# Walking a Minibinder Across an Archaeal Nucleotidyltransferase Domain

## The starting design and how it sits

The target was a polymerase nucleotidyl transferase domain-containing protein from Archaea, possibly one domain of a longer chain. The binder was a 76-residue minibinder. Every structure and outcome described here was computed by a prediction model; none has been tested at the bench.

Target sequence: MRENEALSYEDVRDVMERLRDKLRGKVREAYIIGSVAGGYAIRGESDLDLLIVPEGSSKGLFNLMREEVYLLLDRGLSLDLIVADNETYSHLIKEARKRGIRLI

Starting binder sequence: MKTITVNGKTYPRAMRVLLGPGIIVDVAPNPDAKSDDPDALDRLHELVKLLVAGQITEDELRDRLAGVFVVKVSPQ

Predicted complex (target, then binder):
């Protein structure tokens, strides 16, 4: 067990709160999902998984998040982005609502 | 830290994007980029849509973004 290597939402809360403020009014829903949301993420091995349900178009969404992507990269974290813009993602949306950390 | 390897060189992966079924796009900063381009991620988004639609190739997408990003496209 490598307790000092745990990655939690608290380790990225400052960045995620910035992102939430930027996404407000621009997307329908947004969640942290995956290992961080589930409490089993490991520094250096786990990504930060973000699921976004767009409000219509996702145009401009990636540029809106550019700064936060680089802040996470400085901490050694890749952002795994899922843009749930069709019904292929309906199961992930249901899981996010149940087990995700809601941002929007 | 996650990475991608393109043409034998390894880069820190900043982002992985899943857009529609079947395509994963991994993105790293290009260390040789001359300037920041604030619209580059929107261009990436539009080019990936063209790739999924079969209107451009992976090489064309990569070439159009090479001045800003290192990009790797993989099947999902």
């Amino acid at each position: 067990m490598r307790e000092n290597e745990a990655l939690s939402y608290e380790d990225v809360r400052d960045v995620m709160e910035r992102l939430r403020d930027k996404l407000r009014g621009k997307v329908r829903e947004a969640y942290i999902i995956g290992s961080v949301a589930g409490g089993y993420a490991i520094r250096g091995e786990s990504d930060l998984d973000l699921l976004i349900v767009p409000e219509g178009s996702s145009k401009g969404l990636f540029n809106l998040m550019r700064e936060e992507v680089y802040l996470l990269l400085d901490r050694g974290l890749s952002l795994d982005l899922i843009v749930a813009d069709n019904e292929t993602y309906s199961h992930l949306i249901k899981e996010a609502r149940k087990r995700g950390i809601r941002l929007i | 830290m996650k990475t991608i390897t393109v043409n034998g060189k390894t880069y820190p992966r900043a982002m992985r994007v899943l857009l529609g079924p079947g395509i994963i796009v991994d993105v790293a900063p290009n260390p040789d980029a001359k300037s920041d381009d604030p619209d580059a991620l929107d261009r990436l988004h539009e080019l990936v849509k063209l790739l999924v639609a079969g209107q451009i190739t992976e090489d064309e997408l990569r070439d159009r973004l090479a001045g800003v990003f290192v990009v790797k496209v993989s099947p999902q």

In the starting model, the binder's third strand (Ala14 to Leu18) lay beside the target strand running from Ser78 to Val83, with backbone hydrogen bonds from Ala14, Arg16 and Leu18 to target Leu79 and Leu81. Lys2 and Arg13 faced acidic target residues: both formed salt bridges with Asp47, and Arg13 formed another with Asp80. Across the site, Val17, Leu19, Leu41 and His45 gathered around target Phe62, while Pro29 rested on target Tyr70 and Leu73.

Each variant below was built on the reference, meaning the best design so far. A swap written p.Val17Asp replaces binder valine 17 with aspartate.

## p.Val17Asp

Val17 sat in the third strand, its small greasy side chain against target Phe62. The swap put a negatively charged carboxylate there. For this variant, we'd expect binding to be weaker than the reference's, so Val17 stayed. The model no longer settled on a reliable docked arrangement, leaving no contacts to interpret. A plausible reason is that a charged group is costly to bury against an aromatic ring.

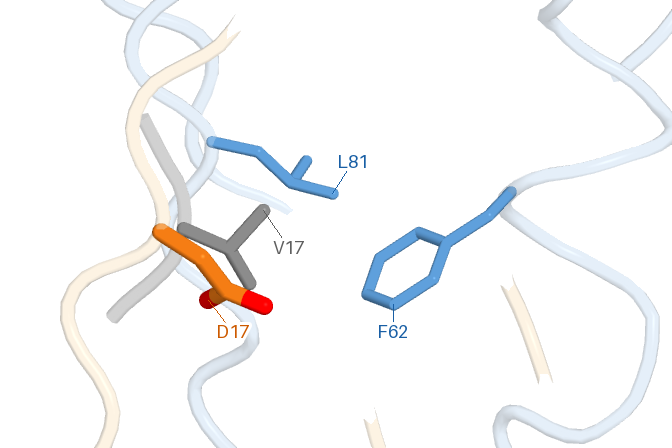
Close-up of p.Val17Asp near target Phe62 and Leu81, with the old side chain in gray, the new one in orange and the target's residues in blue. The close-ups each come from a single predicted structure, whose polar contacts are dashed; the text counts only contacts that most of the models share.

## p.His45Arg

His45, on the first helix, hydrogen-bonded to target Ser58 and touched Phe62. Arginine is longer and positively charged. The predicted binding affinity held steady, and the reference was unchanged. Arg45 kept the hydrogen bond to Ser58 and added a salt bridge with target Asp85, but gave up the contact with Phe62. The new charge pairing may have roughly offset that loss and the small rearrangements elsewhere, which included Val17 moving off Phe62.

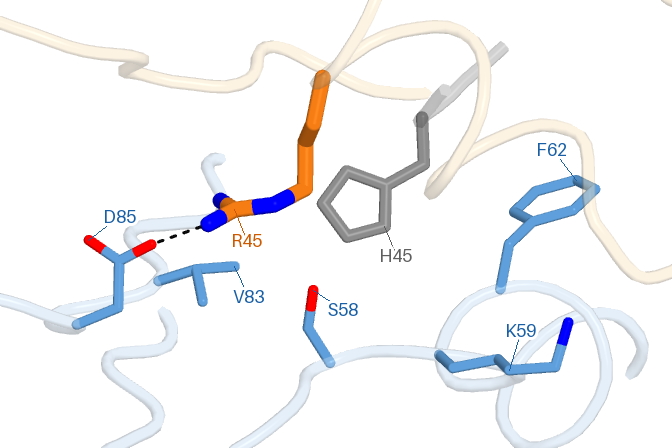
Close-up of p.His45Arg with target Ser58, Lys59, Phe62, Val83 and Asp85.

## p.Val17Thr

This swap returned to Val17 and its contact with target Phe62. Threonine is close to valine in size but carries a hydroxyl group. With it, the binder was predicted to rank alongside the reference, which was kept. Thr17 lost the contact with Phe62 and instead hydrogen-bonded through its side chain to the backbone of target Leu81. That polar contact may have compensated for the lost greasy one; unlike aspartate, threonine brought no charge.

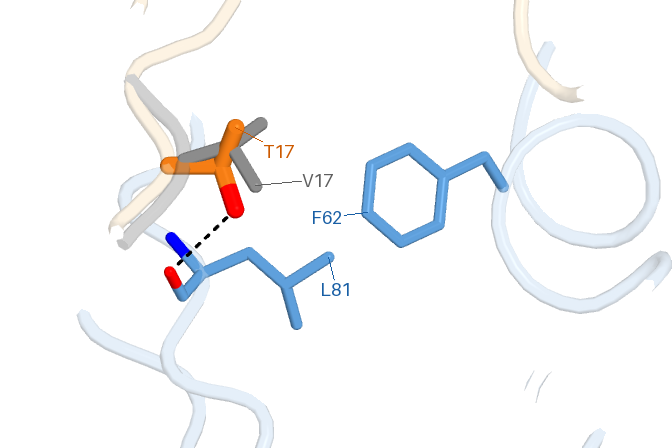
Close-up of p.Val17Thr with target Phe62 and Leu81.

## p.Arg16Tyr

Arg16, in the middle of the third strand, made backbone hydrogen bonds with target Leu79 and Leu81, while its side chain lay against target Asp80. Tyrosine replaced a flexible, positive side chain with a neutral aromatic one. For this variant, we'd expect binding to be weaker than the reference's, so Arg16 remained. No dependable docked arrangement emerged. Losing a positive charge beside Asp80 is one likely contributor, though without a trustworthy pose this stays a guess.

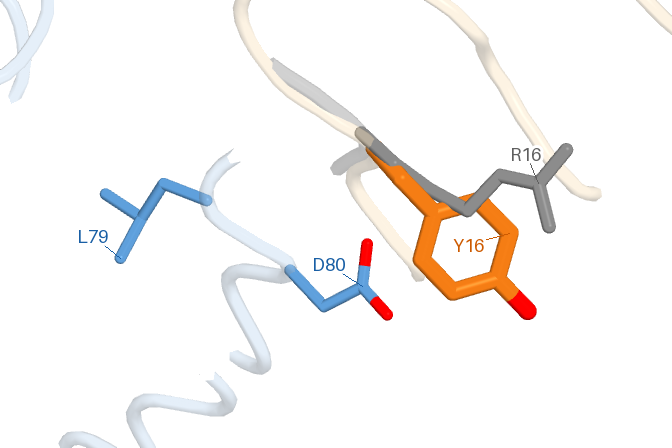
Close-up of p.Arg16Tyr with target Leu79 and Asp80.

## p.Pro12Ile

Pro12, at the end of the second strand, made only marginal contact with target Leu73. Isoleucine offered a larger greasy side chain. The binding affinity was predicted to hold steady, and the reference stood. Ile12 reached Leu73 no better than proline had. Elsewhere, Met15 lost its contact with target Val69, and Leu41 lost its contacts with Asn63. The unchanged touch at Leu73 fits a neutral result.

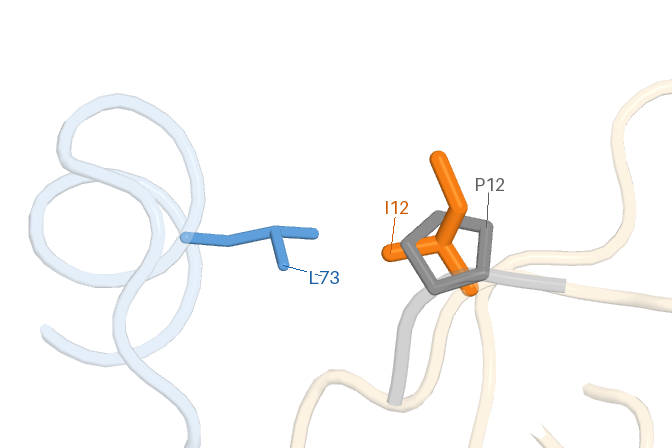
Close-up of p.Pro12Ile with target Leu73.

## p.Leu18Ala

Leu18 closed the third strand, joined to target Leu81 by backbone hydrogen bonds; its side chain made no notable contact. Alanine trimmed that side chain to a single methyl group. With this swap, the binder likely ranked alongside the reference, which did not change. The backbone pairing with Leu81 survived, and Arg13 gained a backbone hydrogen bond to target Ser78. The leucine side chain had apparently been contributing little.

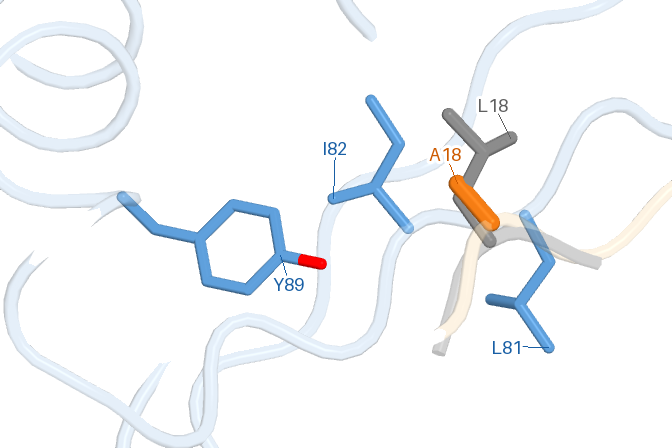
Close-up of p.Leu18Ala with target Leu81, Ile82 and Tyr89.

## p.Arg16Trp

Here Arg16, with its backbone pairing to target Leu79 and Leu81 and its side chain against Asp80, gave way to tryptophan, the bulkiest aromatic residue. We'd expect this variant's binding to be weaker than the reference's, and Arg16 was retained. Once more the model gave no docked arrangement worth reading. As with tyrosine, the swap removed a positive charge near an acidic residue and added a bulky ring; the prediction cannot separate those two effects.

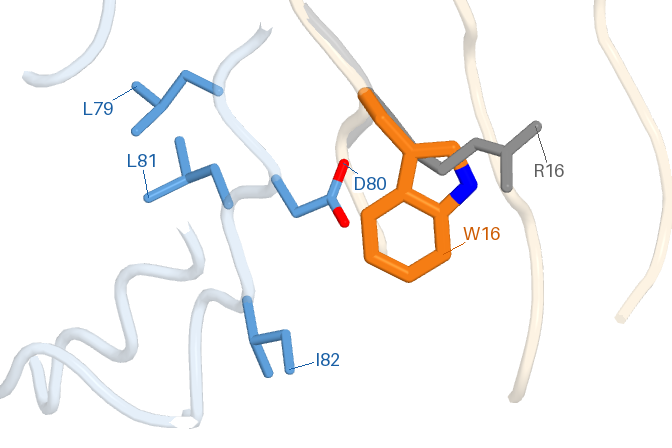
Close-up of p.Arg16Trp with target Leu79, Asp80, Leu81 and Ile82.

## p.Arg13His

Arg13, in the loop before the third strand, formed salt bridges with target Asp47 and Asp80 and hydrogen-bonded to Ser78. Histidine is shorter and carries at most a partial positive charge near neutral pH. The predicted binding affinity held steady, so the reference stayed put. His13 kept the hydrogen bond to Ser78 and rested against that residue, but both salt bridges were gone. Met15 gained contacts with target Phe62 and Leu81, which may have helped balance the loss.

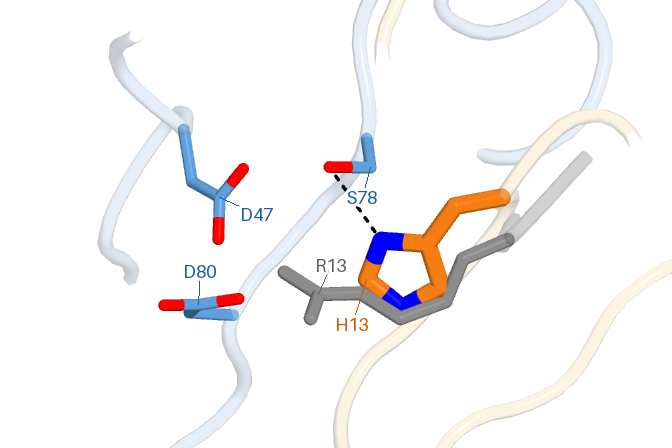
Close-up of p.Arg13His with target Asp47, Ser78 and Asp80.

## p.Arg13Glu

The same arginine, with the same two salt bridges, was next replaced by glutamate, reversing its charge. This binder was predicted to rank below the reference, and Arg13 was kept. Glu13 touched target Ser78 but made no salt bridge, and its negative charge lay close to that of target Asp80. Repulsion between like charges is the likely reason, particularly since histidine, which also lost the salt bridges, had held level.

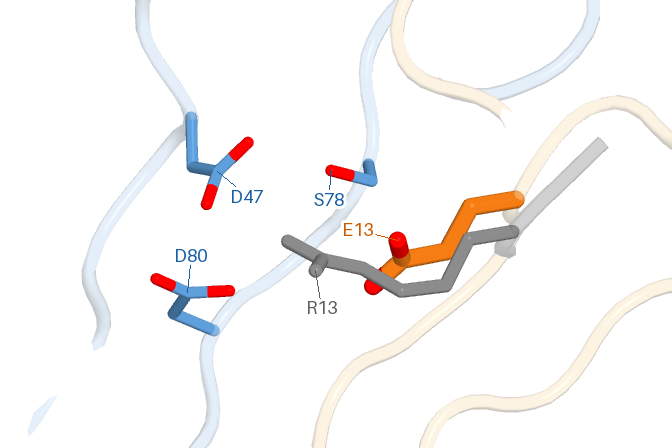
Close-up of p.Arg13Glu with target Asp47, Ser78 and Asp80.

## p.Val17Phe

Val17, resting on target Phe62, was now exchanged for phenylalanine, which is greasy like valine but much larger. For this variant, we'd expect binding to be on par with the reference's, and valine was retained. Phe17 kept the contact with Phe62 and extended it to target Leu81. The extra surface brought no predicted gain, and the contacts do not show why. The position evidently accommodated size more readily than negative charge.

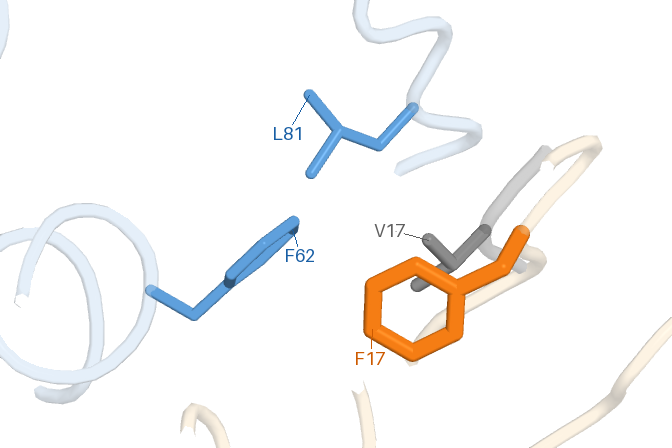
Close-up of p.Val17Phe with target Phe62 and Leu81.

## p.Pro38Tyr

Pro38 lay in the loop leading into the first helix, where its backbone hydrogen-bonded to target Asn63. Tyrosine added a large aromatic side chain. The binding affinity was predicted to hold steady, leaving the reference as it was. Tyr38 preserved the backbone hydrogen bond and laid its side chain against target Arg66. Leu41, however, lost its own backbone hydrogen bond to Asn63, so the new contact may have come at a price.

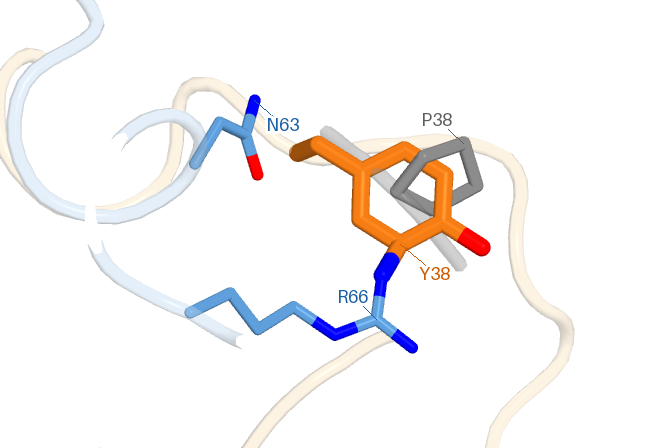
Close-up of p.Pro38Tyr with target Asn63 and Arg66.

## p.Leu18Arg

Leu18 still offered its backbone to target Leu81 and little from its side chain. Arginine brought length and a positive charge. With this swap, the binder likely ranked far above the reference, so Arg18 was carried forward into the new reference. Arg18 formed a salt bridge with target Asp80, packed against Ile82 and made backbone hydrogen bonds with both Leu81 and Val83. Arg13 gave up its own salt bridge to Asp80 but kept the one to Asp47. The likely benefit was a charged partner for Asp80 from a position that had been doing little.

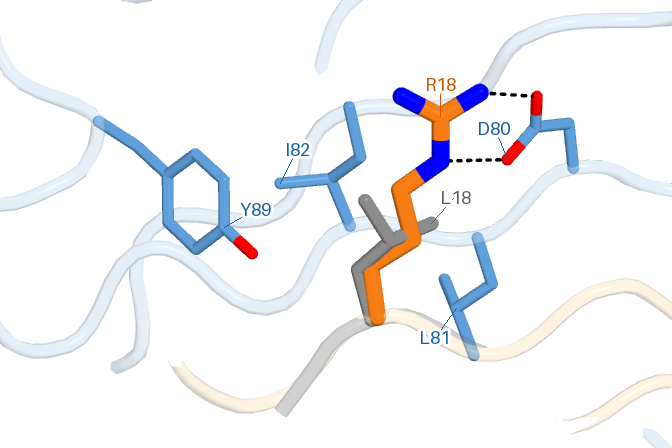
Close-up of p.Leu18Arg with target Asp80, Leu81, Ile82 and Tyr89.

## p.His45Arg, with Arg18 in place

In the new reference, His45 packed against target Ser58 and Phe62 without the earlier hydrogen bond. The arginine swap was repeated in this setting. We'd expect this variant's binding to be far weaker than the reference's, and His45 stayed. Arg45 again hydrogen-bonded to Ser58 and formed a salt bridge with Asp85. Yet contacts disappeared elsewhere: Met1 lost its backbone pairing with target Gly44, Leu19 its contact with Val83, and Leu41 its contact with Arg66. These losses may have mattered, but they do not fully explain so large a drop.

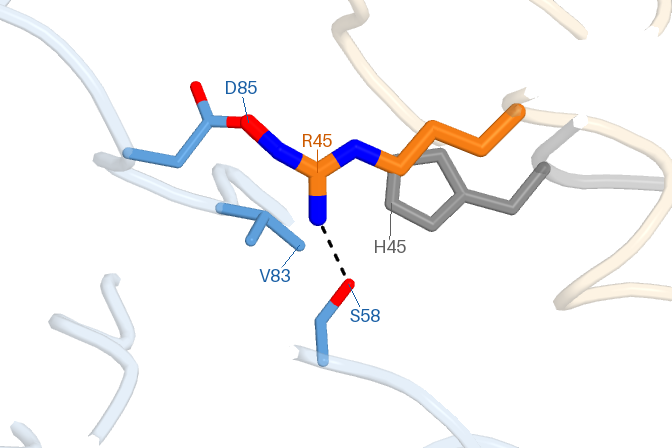
Close-up of p.His45Arg, the old binder laid onto the new pose, with target Ser58, Val83 and Asp85.

## p.Val27Ile

Val27, in the fourth strand, had no steady contact with the target. Isoleucine is just one carbon larger. The binding affinity was nonetheless predicted to decline, and valine was kept. Ile27 made no steady target contact either. Met15 shifted, losing target Phe62 and Leu81 and gaining Leu79. The swap may have disturbed the binder's own packing, but the contacts cannot confirm it.

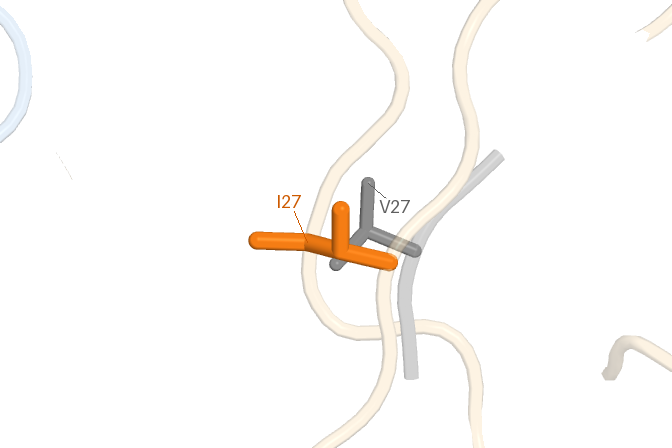
Close-up of p.Val27Ile, with no target residue close enough to be drawn.

## p.Pro12Ile, with Arg18 in place

Pro12, still only grazing target Leu73, was again replaced by isoleucine. This time the binder likely ranked below the reference, and proline remained. Ile12 now packed properly on Leu73, but Ala14 lost its contact with that same residue, Met15 came away from Phe62, and Lys2 from Glu45. The local gain seems to have displaced neighbouring contacts.

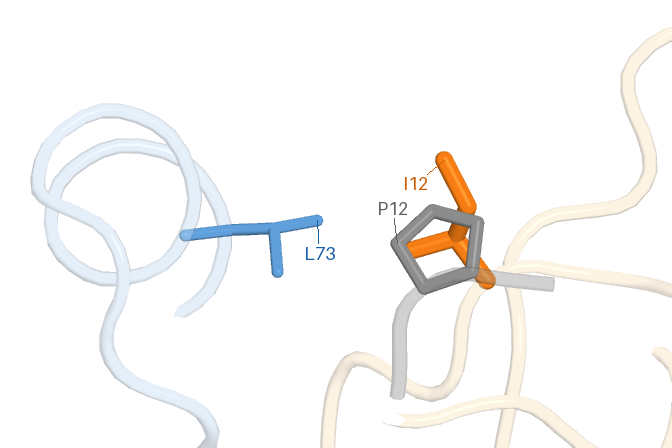
Close-up of p.Pro12Ile with target Leu73.

## p.Leu41Phe

Leu41, on the first helix, packed against target Phe62 and Arg66. Phenylalanine replaced its branched chain with a broader aromatic ring. For this variant, we'd expect binding to be stronger than the reference's, and Phe41 joined Arg18 in the new reference. Phe41 kept both contacts and added target Asn63, Val69 and Tyr70. The wider greasy surface probably suited this largely nonpolar patch.

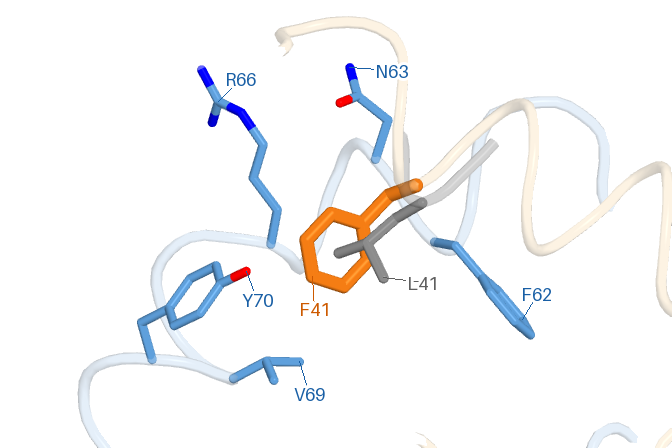
Close-up of p.Leu41Phe with target Phe62, Asn63, Arg66, Val69 and Tyr70.

## p.Lys49Leu

Lys49, further along the first helix, only skimmed target Ser58. Leucine removed its positive charge. The predicted binding affinity held steady, and lysine was retained. Leu49 had no steady target contact. His45 regained a hydrogen bond to Ser58, while Lys2 and Arg13 each lost a contact with Ser78. A side chain so lightly engaged probably had little to lose.

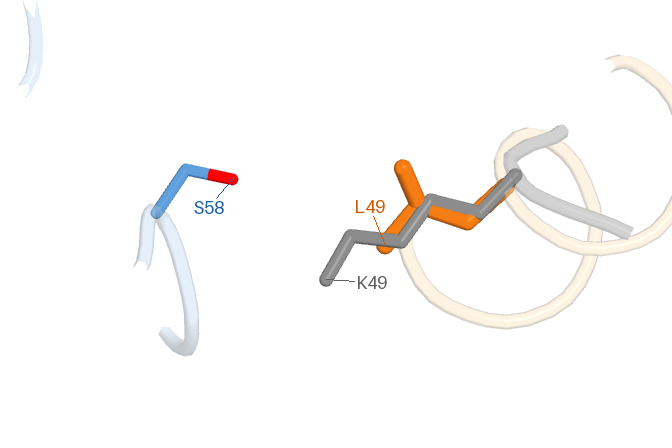
Close-up of p.Lys49Leu with target Ser58.

## p.Met1Phe

Met1, at the start of the chain, paired with target Gly44 through backbone hydrogen bonds. Phenylalanine gave it an aromatic side chain. With this swap, the binder likely ranked alongside the reference, so methionine stayed. Phe1 packed on target Gly76 but lost the pairing with Gly44, an apparent trade of one modest contact for another.

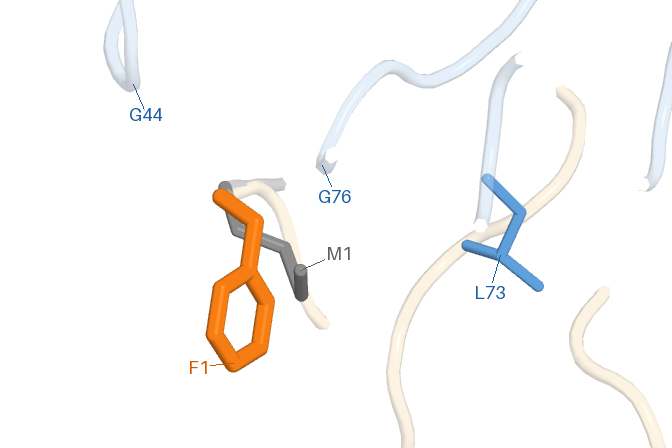
Close-up of p.Met1Phe with target Gly44, Leu73 and Gly76.

## The final design

The best design overall was the one carrying p.Leu18Arg/p.Leu41Phe, predicted to bind far better than the starting design, with a confidently modelled interface.

Final binder sequence: MKTITVNGKTYPRAMRVRLGPGIIVDVAPNPDAKSDDPDAFDRLHELVKLLVAGQITEDELRDRLAGVFVVKVSPQ

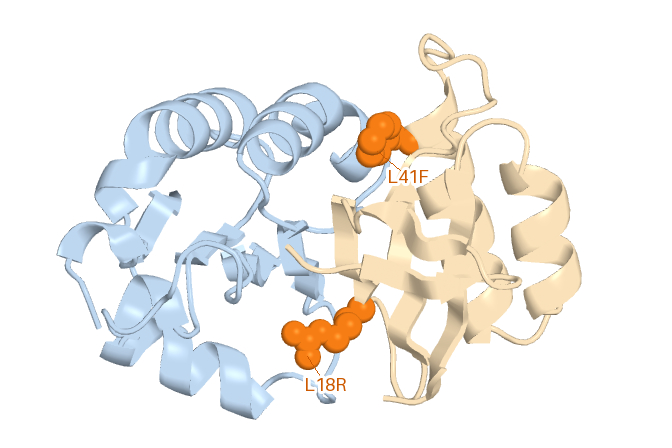
The whole final complex, with the target in pale blue, the binder in pale orange and the side chains that differ from the start as orange spheres.

## What this target wants from a binder

The predictions favor a binder strand paired with target residues 79 to 83, flanked by positive charge on one side and a greasy helix face on the other. Position 18 gave the clearest lesson: alanine matched leucine, whereas arginine, able to reach Asp80, was far better. Arginine is also the safest choice at position 16, where both aromatic replacements fared worse. Position 13 tolerated histidine but not glutamate, so negative charge is best kept away from Asp47 and Asp80.

Around target Phe62, position 41 favored a broad aromatic side chain. Position 17 accepted valine, threonine or phenylalanine, but not aspartate. Histidine is the safer choice at position 45: arginine was neutral at first and far worse once Arg18 was present, for reasons the contacts only partly reveal.

Some positions are better left alone. Isoleucine at 12 never helped, and at 27 it hurt even without touching the target. The swaps tried at positions 1, 38 and 49 made no predicted difference. A new contact is therefore worth seeking mainly when it leaves its neighbours' contacts intact, and a swap that was neutral in one background deserves a fresh look in the next.